# A nanobody against the aromatic patch of DNA polymerase III subunit chi

Exposed aromatic rings surrounded by charges pose a double problem: a binder has to cover a greasy surface while giving the polar groups around it a fair exchange for their water. This site on DNA polymerase III subunit chi from Oxalobacter offered a tryptophan, a phenylalanine and a proline, bordered by aspartates and arginines.

Target sequence: MTKIEFRTHIADKINYTCRWVRKAFLNAPDSRIVILSSDRNLLNRLDDALWTFSDSDFLPHAMLGDRLASRSPVLLTYDDQCEMPHHQILVNLSPAIPACYARFDRLIELVSTETADTEAGRQRYVHYRERGYALHHEMAK

Starting nanobody: QLQLVESGGGLVQAGGSMRLSCAASRNVDDEFAGWHRQAPGKQRELVAKIRLDRVNYADSVKGRFTISRDNTKNTVYLQMNSLKVEDTAVYYCAARFLTKNKMYWGQGTQVTVSS

Structure prediction before any mutation:
Amino acid sequence: MTKIEFRTHIADKINYTCRWVRKAFLNAPDSRIVILSSDRNLLNRLDDALWTFSDSDFLPHAMLGDRLASRSPVLLTYDDQCEMPHHQILVNLSPAIPACYARFDRLIELVSTETADTEAGRQRYVHYRERGYALHHEMAK
Amino acid sequence: QLQLVESGGGLVQAGGSMRLSCAASRNVDDEFAGWHRQAPGKQRELVAKIRLDRVNYADSVKGRFTISRDNTKNTVYLQMNSLKVEDTAVYYCAARFLTKNKMYWGQGTQVTVSS
């Protein structure tokens, strides 16, 4: 059963996501991560940020549509309907429920401080709770 | 296994130029590649990195160094211009395959900039 974790009060989703990905690889080098957002501009900015974030190594990642996407340990995607190459960790940046979330071992829900995003995050929290998922919640630092 | 072999290092006067080459033992066209350096008593630091048509530079070398590659030769280059004594270090070629999540390193080449 998917383990669902909320990270709330995020001031900067891009910076937080970069820090999260880097920490995940430090703790478990074989991690496989899918990062989902319906916002193409946000994904493009995240792609650039992941490119520049680490001064000591390369954070491997690929966008949906890249010919290496199925081979990348980190996939950035706007499409939650397609078959995913990984089933370990899904990071959701979107306000909507990811259609594919139950196929993953872990779902990481990121919620910013923006009012509309906070409300959408609350609705997702209720959705998972009503379906019997155990939810872990932390405020971002 | 990926092997990376650096060449082109040596002694150069301040204000001079030097080009480093990194030959890869197999195709790395779509992978991350770059150059790091380590001065005596300092931590290894990123100098430049490249993937496809994307490049990134450390602030300390921006405008003076240029990373490029020749995919027909599986070779990554670092053109270093306007060299300073502070650029003295061992320079390492590095690469990472998307599929392996592991950094591969060359053995390094010494660059010494004399005043």

All structures and changes in binding described here were computed, and none was checked by experiment. Numbering is sequential along each chain and follows no antibody scheme.

In the starting model, all three CDRs reached the patch formed by target W51, F58 and P60. At the rim, binder D30 and E31 paired with target R67 and R71, and binder R54 with target D47 and D48. Each trial modified the incumbent, the best design so far, and its substitutions were kept only if predicted binding improved.

## Around the aromatic patch

Trial 1 modeled G34→Y + K49→Y + R54→V, which appeared to impair binding. Binder K49 had lain against target W51 and F58 and hydrogen-bonded to the W51 backbone, binder R54 had held two salt bridges, and G34 had only grazed the patch. The variant could not be placed reliably, so the loss of those polar links is only a plausible cause.

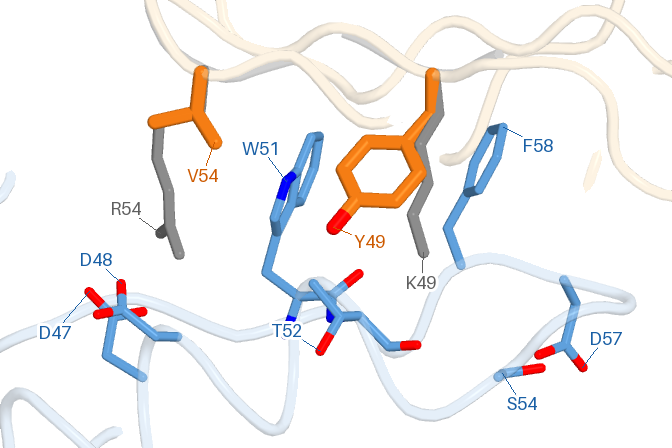
K49→Y and R54→V are laid onto the earlier pose, with old side chains gray, new ones orange, and target residues, including D47, D48, W51 and F58, blue. Dashes in these pictures mark polar contacts in a single prediction; some don't hold up in repeat predictions, and the text doesn't count them.

In trial 2, V55→L was predicted to leave the nanobody sticking about as before. Valine and leucine alike only brushed target W51, so the extra carbon apparently found little to bury.

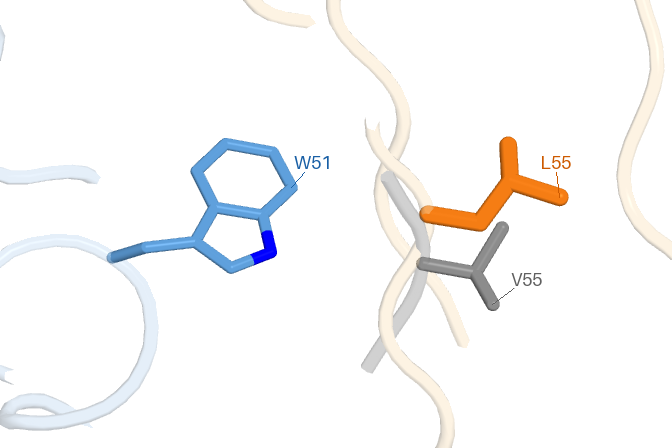
V55→L is shown beside target W51.

Relative to the incumbent, G34→E + A94→L in trial 3 was expected to bind worse. Binder A94 had rested on target F58, with G34 at the edge of contact, and the variant had no dependable pose. A carboxylate beside a phenyl ring could be costly, as could crowding from leucine, but the two were not separated.

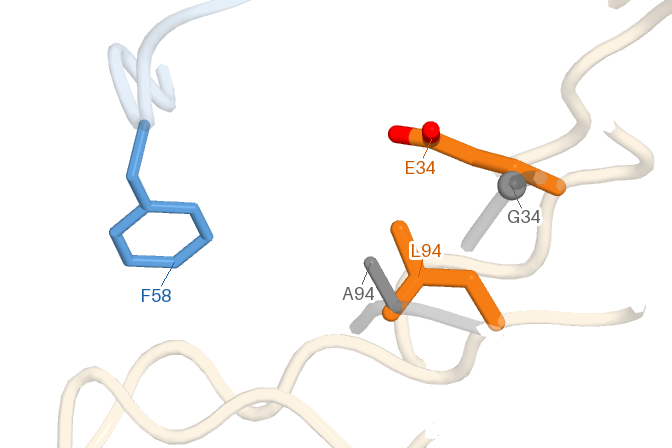
G34→E and A94→L are shown with target F58.

Trial 4 modeled A33→V + R96→Y, which appeared to enhance binding, and both were carried forward. Binder Y96 gave up the arginine's hydrogen bond to the target F58 backbone but still covered F58 and P60, rings that may suit an aromatic partner better. Binder position 33 stayed marginal, though an indirect contribution remains possible. Elsewhere, binder R54 settled against target D47, while binder E31 lost its salt bridge and H36 its contact with target F58.

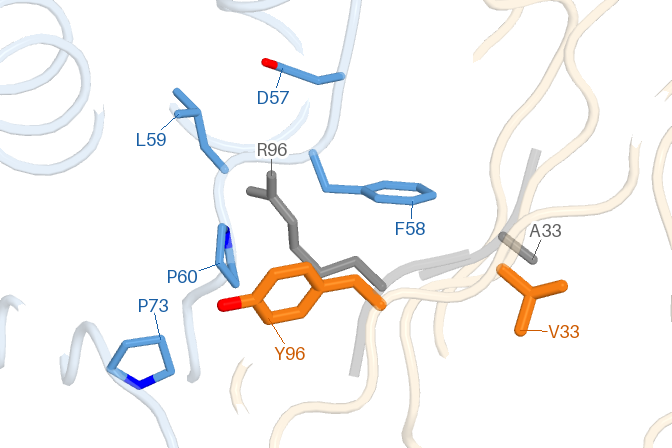
R96→Y and A33→V appear with target residues including F58 and P60.

In trial 5, E31→V + F32→W made the predicted grip looser. Binder E31 now only skimmed target L68, but binder F32 touched W51, F58 and P60 across the target's patch. No trustworthy pose emerged, and an indole may simply have been too large for that central seat.

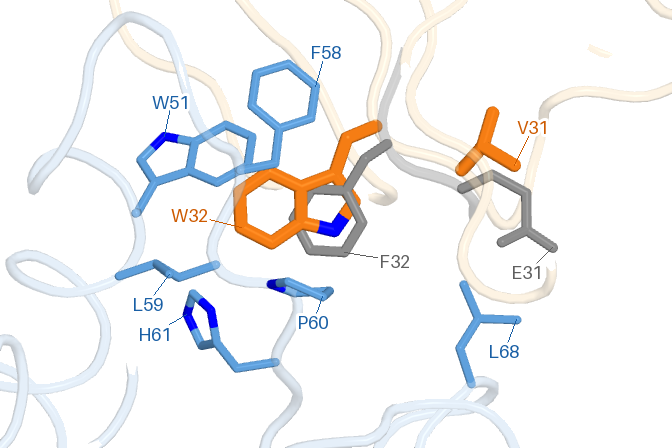
F32→W and E31→V are drawn with target residues including W51, F58, P60 and L68.

Against the incumbent, M103→W in trial 6 was computed to bind worse. Tryptophan met target F58 as methionine had, but binder K49 lost a hydrogen bond to the target S54 backbone, and binder L98 came away from target L68. The bulkier side chain probably disturbed the fit elsewhere.

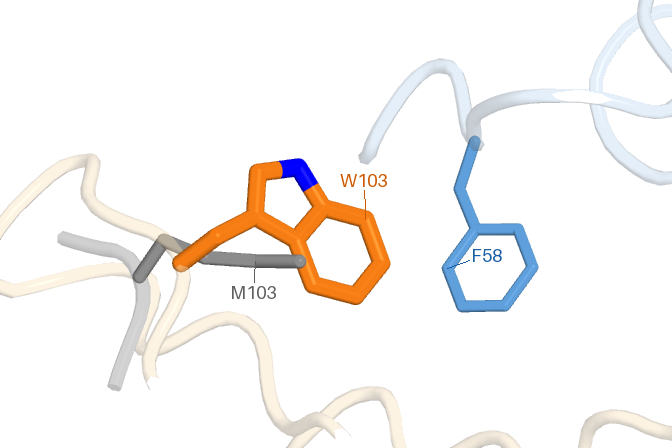
M103→W is shown next to target F58.

## CDR2 and the target's tryptophan

Trial 7 modeled R51→H + N56→L, which appeared to strengthen binding and gave a new incumbent. Binder H51 stayed on target W51 but lacked the arginine's salt bridge to target D66, while binder L56 covered target T52 as well as W51. Binder D30 gained a salt bridge to target R71, and binder R54, V55 and L98 each shed a contact. Better nonpolar cover around the tryptophan may have outweighed the losses, though neither substitution was tested alone.

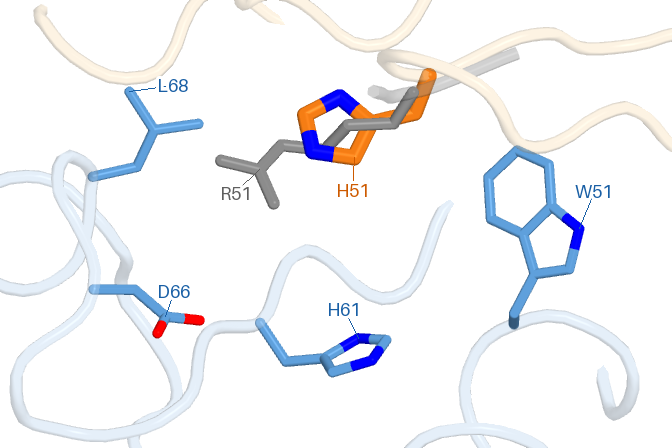
R51→H is shown with target W51, H61, D66 and L68.

Put simply, R54→F in trial 8 was predicted to make the nanobody stick less tightly. Phenylalanine still lay against target W51, but the salt bridges to target D47 and D48 and the hydrogen bond to the D47 backbone were gone. This acidic edge seemed to need charge and hydrogen-bond donors, which a phenyl ring cannot supply.

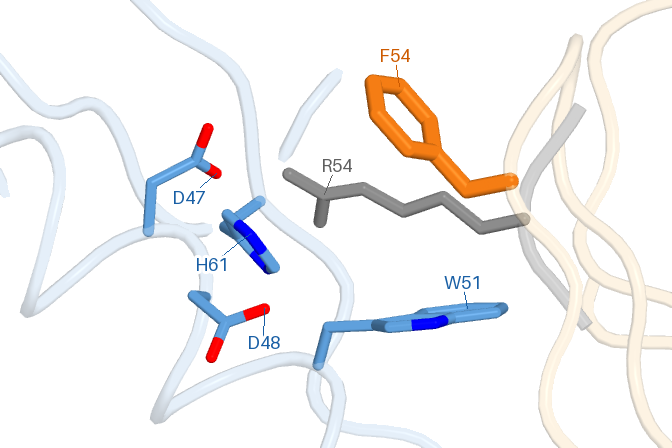
R54→F is shown with target D47, D48, W51 and H61.

## CDR1, CDR3 and the basic rim

Relative to the incumbent, D30→Y + I50→Y + L98→I in trial 9 was expected to bind far worse. Binder D30 had bridged target R67 and R71, whereas binder I50 and L98 had made only glancing contacts. Removing the carboxylate is an obvious suspect, but with no reliable placement of the variant, the other two cannot be cleared.

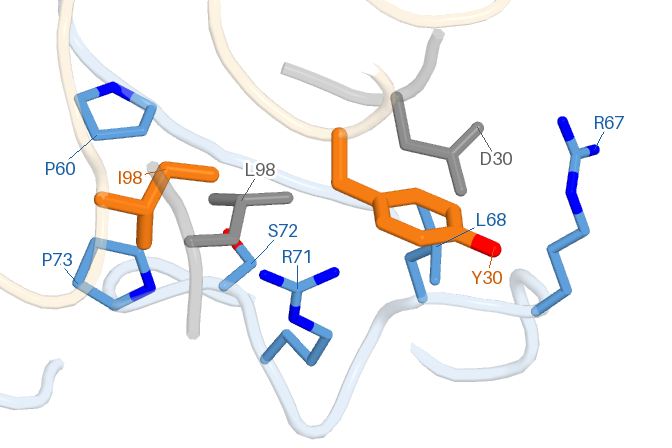
L98→I and D30→Y appear with target residues including R67, L68 and R71.

Trial 10 modeled V33→P + N101→D, which appeared to impair binding severely and left the pose uncertain. Binder N101 had hydrogen-bonded to the target P29 backbone and leaned on target R32, and an aspartate side chain cannot normally donate such a bond. Binder V33 had hardly reached target F58, but proline removes a backbone NH and could have distorted the chain beside binder F32.

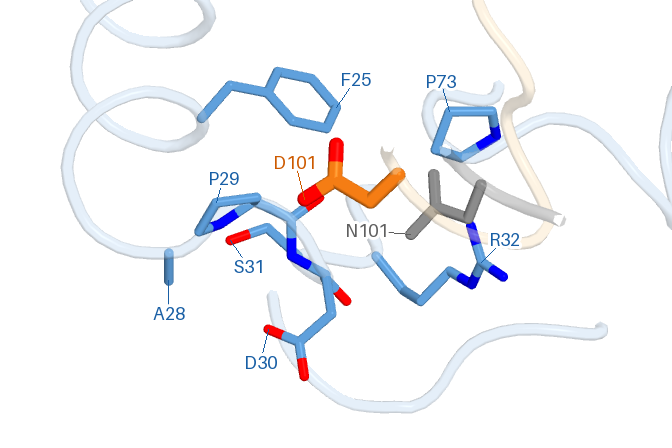
N101→D is laid onto the earlier pose, near target residues including P29 and R32.

In trial 11, F32→Y was predicted to make the nanobody stick far more tightly, and it was kept. The ring retained its contacts with target W51, F58 and P60, and the tyrosine added a hydrogen bond to the target H61 backbone. Since only a hydroxyl had been added, the likely explanation is that an already seated ring delivered it to a polar partner at little cost.

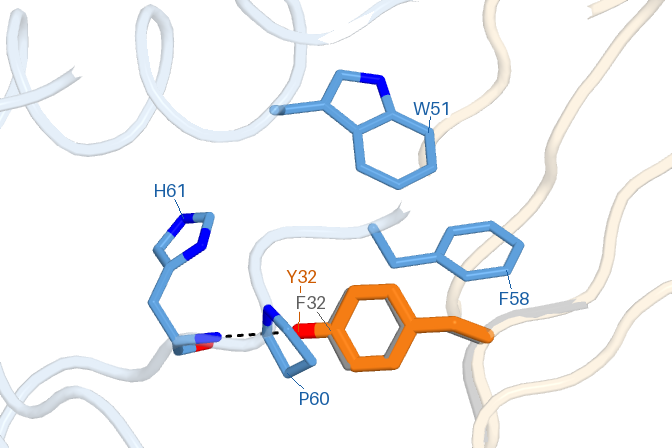
F32→Y is shown among target W51, F58, P60 and H61.

Compared with the incumbent, E31→D + T99→D in trial 12 was computed to bind about the same, and neither was retained. Binder position 31 had no persistent partner before or after, and position 99 lost only a faint touch on target R71.

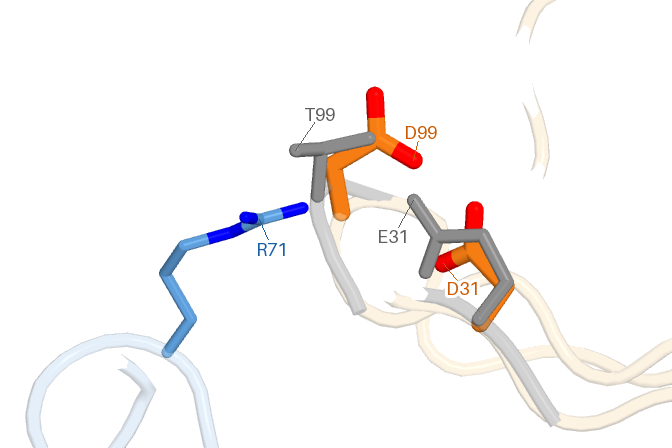
T99→D and E31→D are shown with target R71.

Trial 13 modeled Y32→N + L56→N + N101→F, which appeared to weaken binding greatly. It removed the binder's central ring and the leucine covering target W51 and T52, and added bulk where binder N101 had been skimming target P29, D30, R32 and P73. No convincing pose was found, although stripping nonpolar cover from the patch would be a reasonable explanation.

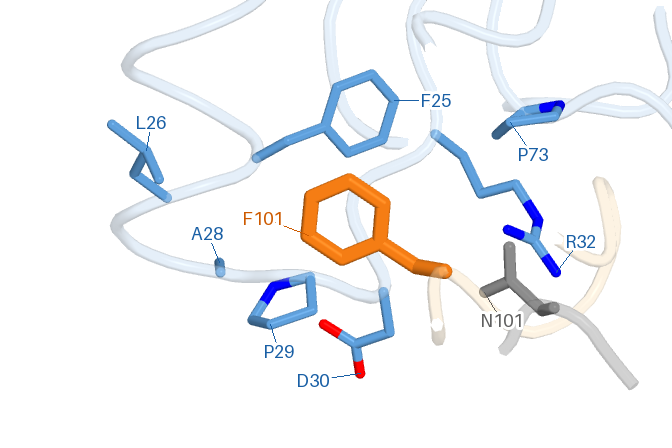
N101→F is laid onto the earlier pose, near target residues including P29, D30, R32 and P73.

In trial 14, T99→D + N101→S + M103→T tightened the predicted grip, and all three entered the incumbent. Binder S101 replaced loose contacts with a hydrogen bond to target R32, binder T103 kept methionine's contact with target F58, and binder D99 had no lasting partner. Binder R54 also gained a hydrogen bond to target H61. The neutral result of trial 12 hints that positions 101 and 103 mattered more than 99, without isolating either.

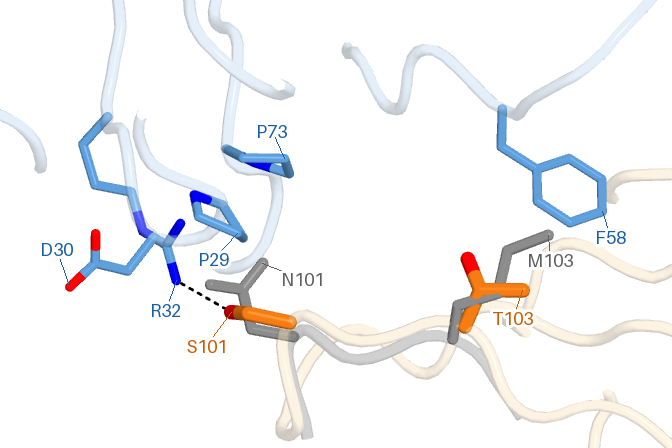
N101→S and M103→T appear with target residues including R32 and F58.

## Where the patch meets its polar border

Relative to the incumbent, Y32→I + V33→M + L56→W in trial 15 was expected to bind far worse. Binder I32 still touched the patch but lost the hydrogen bond to target H61, binder M33 remained peripheral, and binder W56 extended to target D55. Binder R54 let go of target D47, and binder T103 of target F58. New contacts, including a salt bridge from binder D99 to target R71, apparently could not compensate.

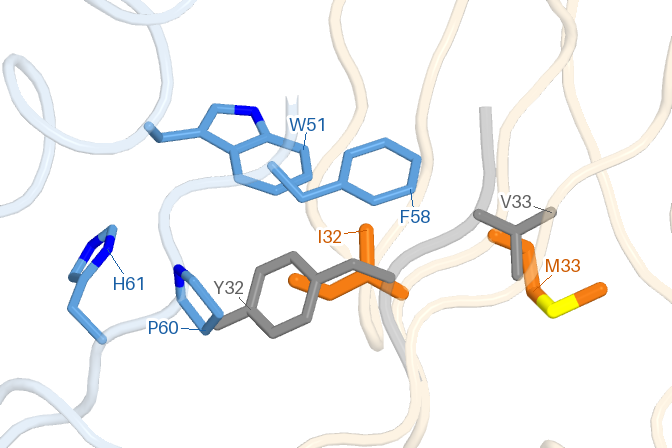
Y32→I and V33→M are shown with target W51, F58, P60 and H61.

Trial 16 modeled D30→W + H51→E, which appeared to impair binding sharply. Binder W30 found no stable contact, forfeiting the salt bridges to target R67 and R71, although binder E31 took over the one to R67. Binder E51 put a carboxylate against target W51 and F58, while binder Y32 and K49 each lost contact with one of those rings. Both substitutions looked mismatched, with an aromatic at the charged rim and a charge on the aromatic patch.

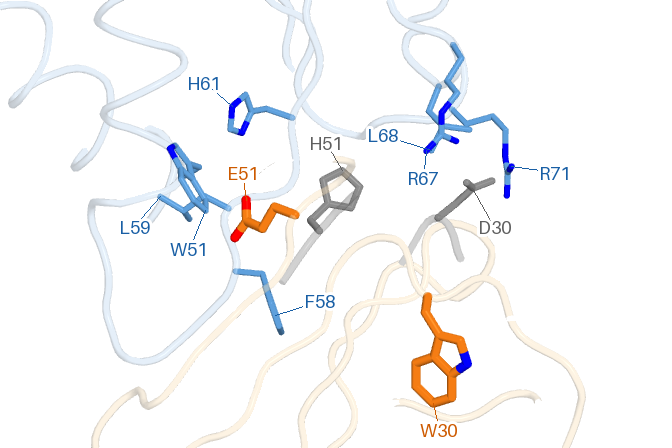
H51→E and D30→W are drawn with target residues including W51, F58, R67 and R71.

In trial 17, G34→L + L56→I left predicted binding about as it was, and the incumbent stayed. Binder L34 made fuller contact with target F58, so glycine was not essential there, and binder I56 covered target W51 and T52 as leucine had. A hydrogen bond to the target D55 backbone passed from binder L46 to H36, while binder R54 loosened its hold on target D47. Gains and losses seemed to cancel.

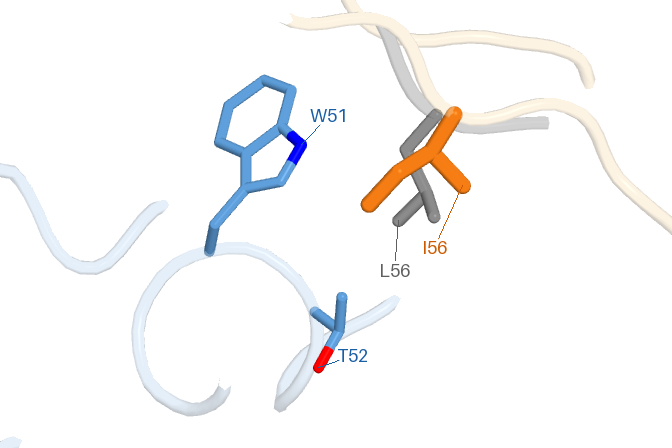
L56→I is shown beside target W51 and T52.

Against the incumbent, S101→D in trial 18 was computed to bind about equally and was not kept. The hydrogen bond to target R32 became a salt bridge, but the aspartate also lay against target D30, where like charges may have offset the gain. Its tolerance here points toward proline as the trouble in trial 10, albeit in a different background.

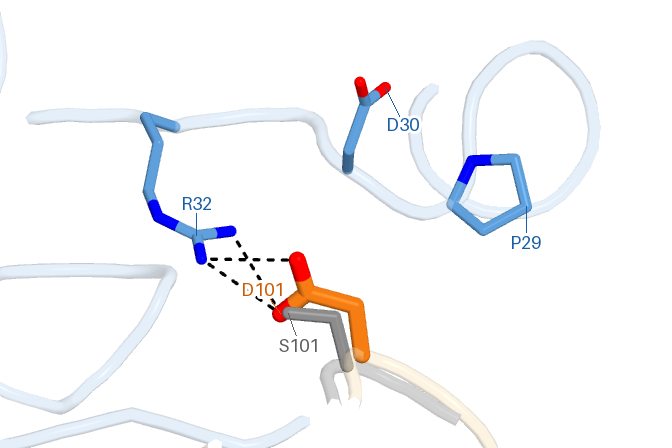
S101→D is shown with target P29, D30 and R32.

## The whole interface

The best design came from trial 14 and carried F32→Y + A33→V + R51→H + N56→L + R96→Y + T99→D + N101→S + M103→T. It was predicted to bind far better than the starting nanobody, with a confidently modeled interface.

Final sequence: QLQLVESGGGLVQAGGSMRLSCAASRNVDDEYVGWHRQAPGKQRELVAKIHLDRVLYADSVKGRFTISRDNTKNTVYLQMNSLKVEDTAVYYCAAYFLDKSKTYWGQGTQVTVSS

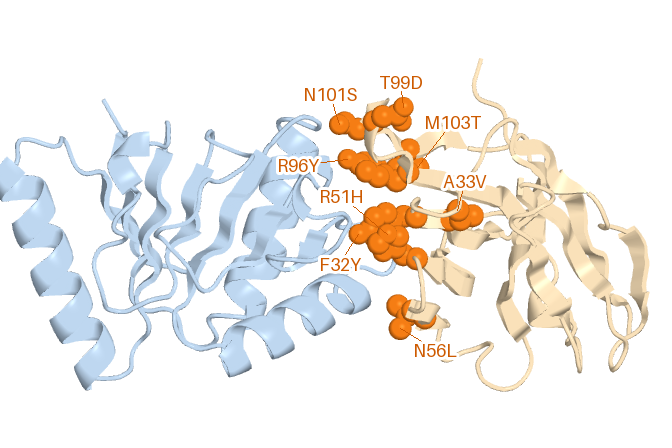
The final complex is shown with the target pale blue, the binder pale orange, and side chains that differ from the start as orange spheres.

The predictions favored close cover of target W51, F58 and P60, secured by polar contacts. The clearest preference was for tyrosine at binder position 32, spanning the patch and bonding to the target H61 backbone. Around it, the favored binder had an aromatic at 96, histidine at 51, leucine or isoleucine at 56 and a compact residue at 103, although these arrived in combinations. It also retained K49 across both of the target's aromatic rings.

At the rim, the models favored arginine at binder 54 facing target D47, aspartate at binder 30 facing target R67 and R71, and a small polar residue at binder 101 facing target R32. Conservative substitutions at binder 31 and 55 made little difference. The predictions argued against trading the charges at 30 and 54 for hydrophobic groups and against tryptophan at 103. Less certainly, because other substitutions came with them, they disfavored tryptophan or nonaromatic residues at 32, proline at 33, and carboxylates against the aromatic patch.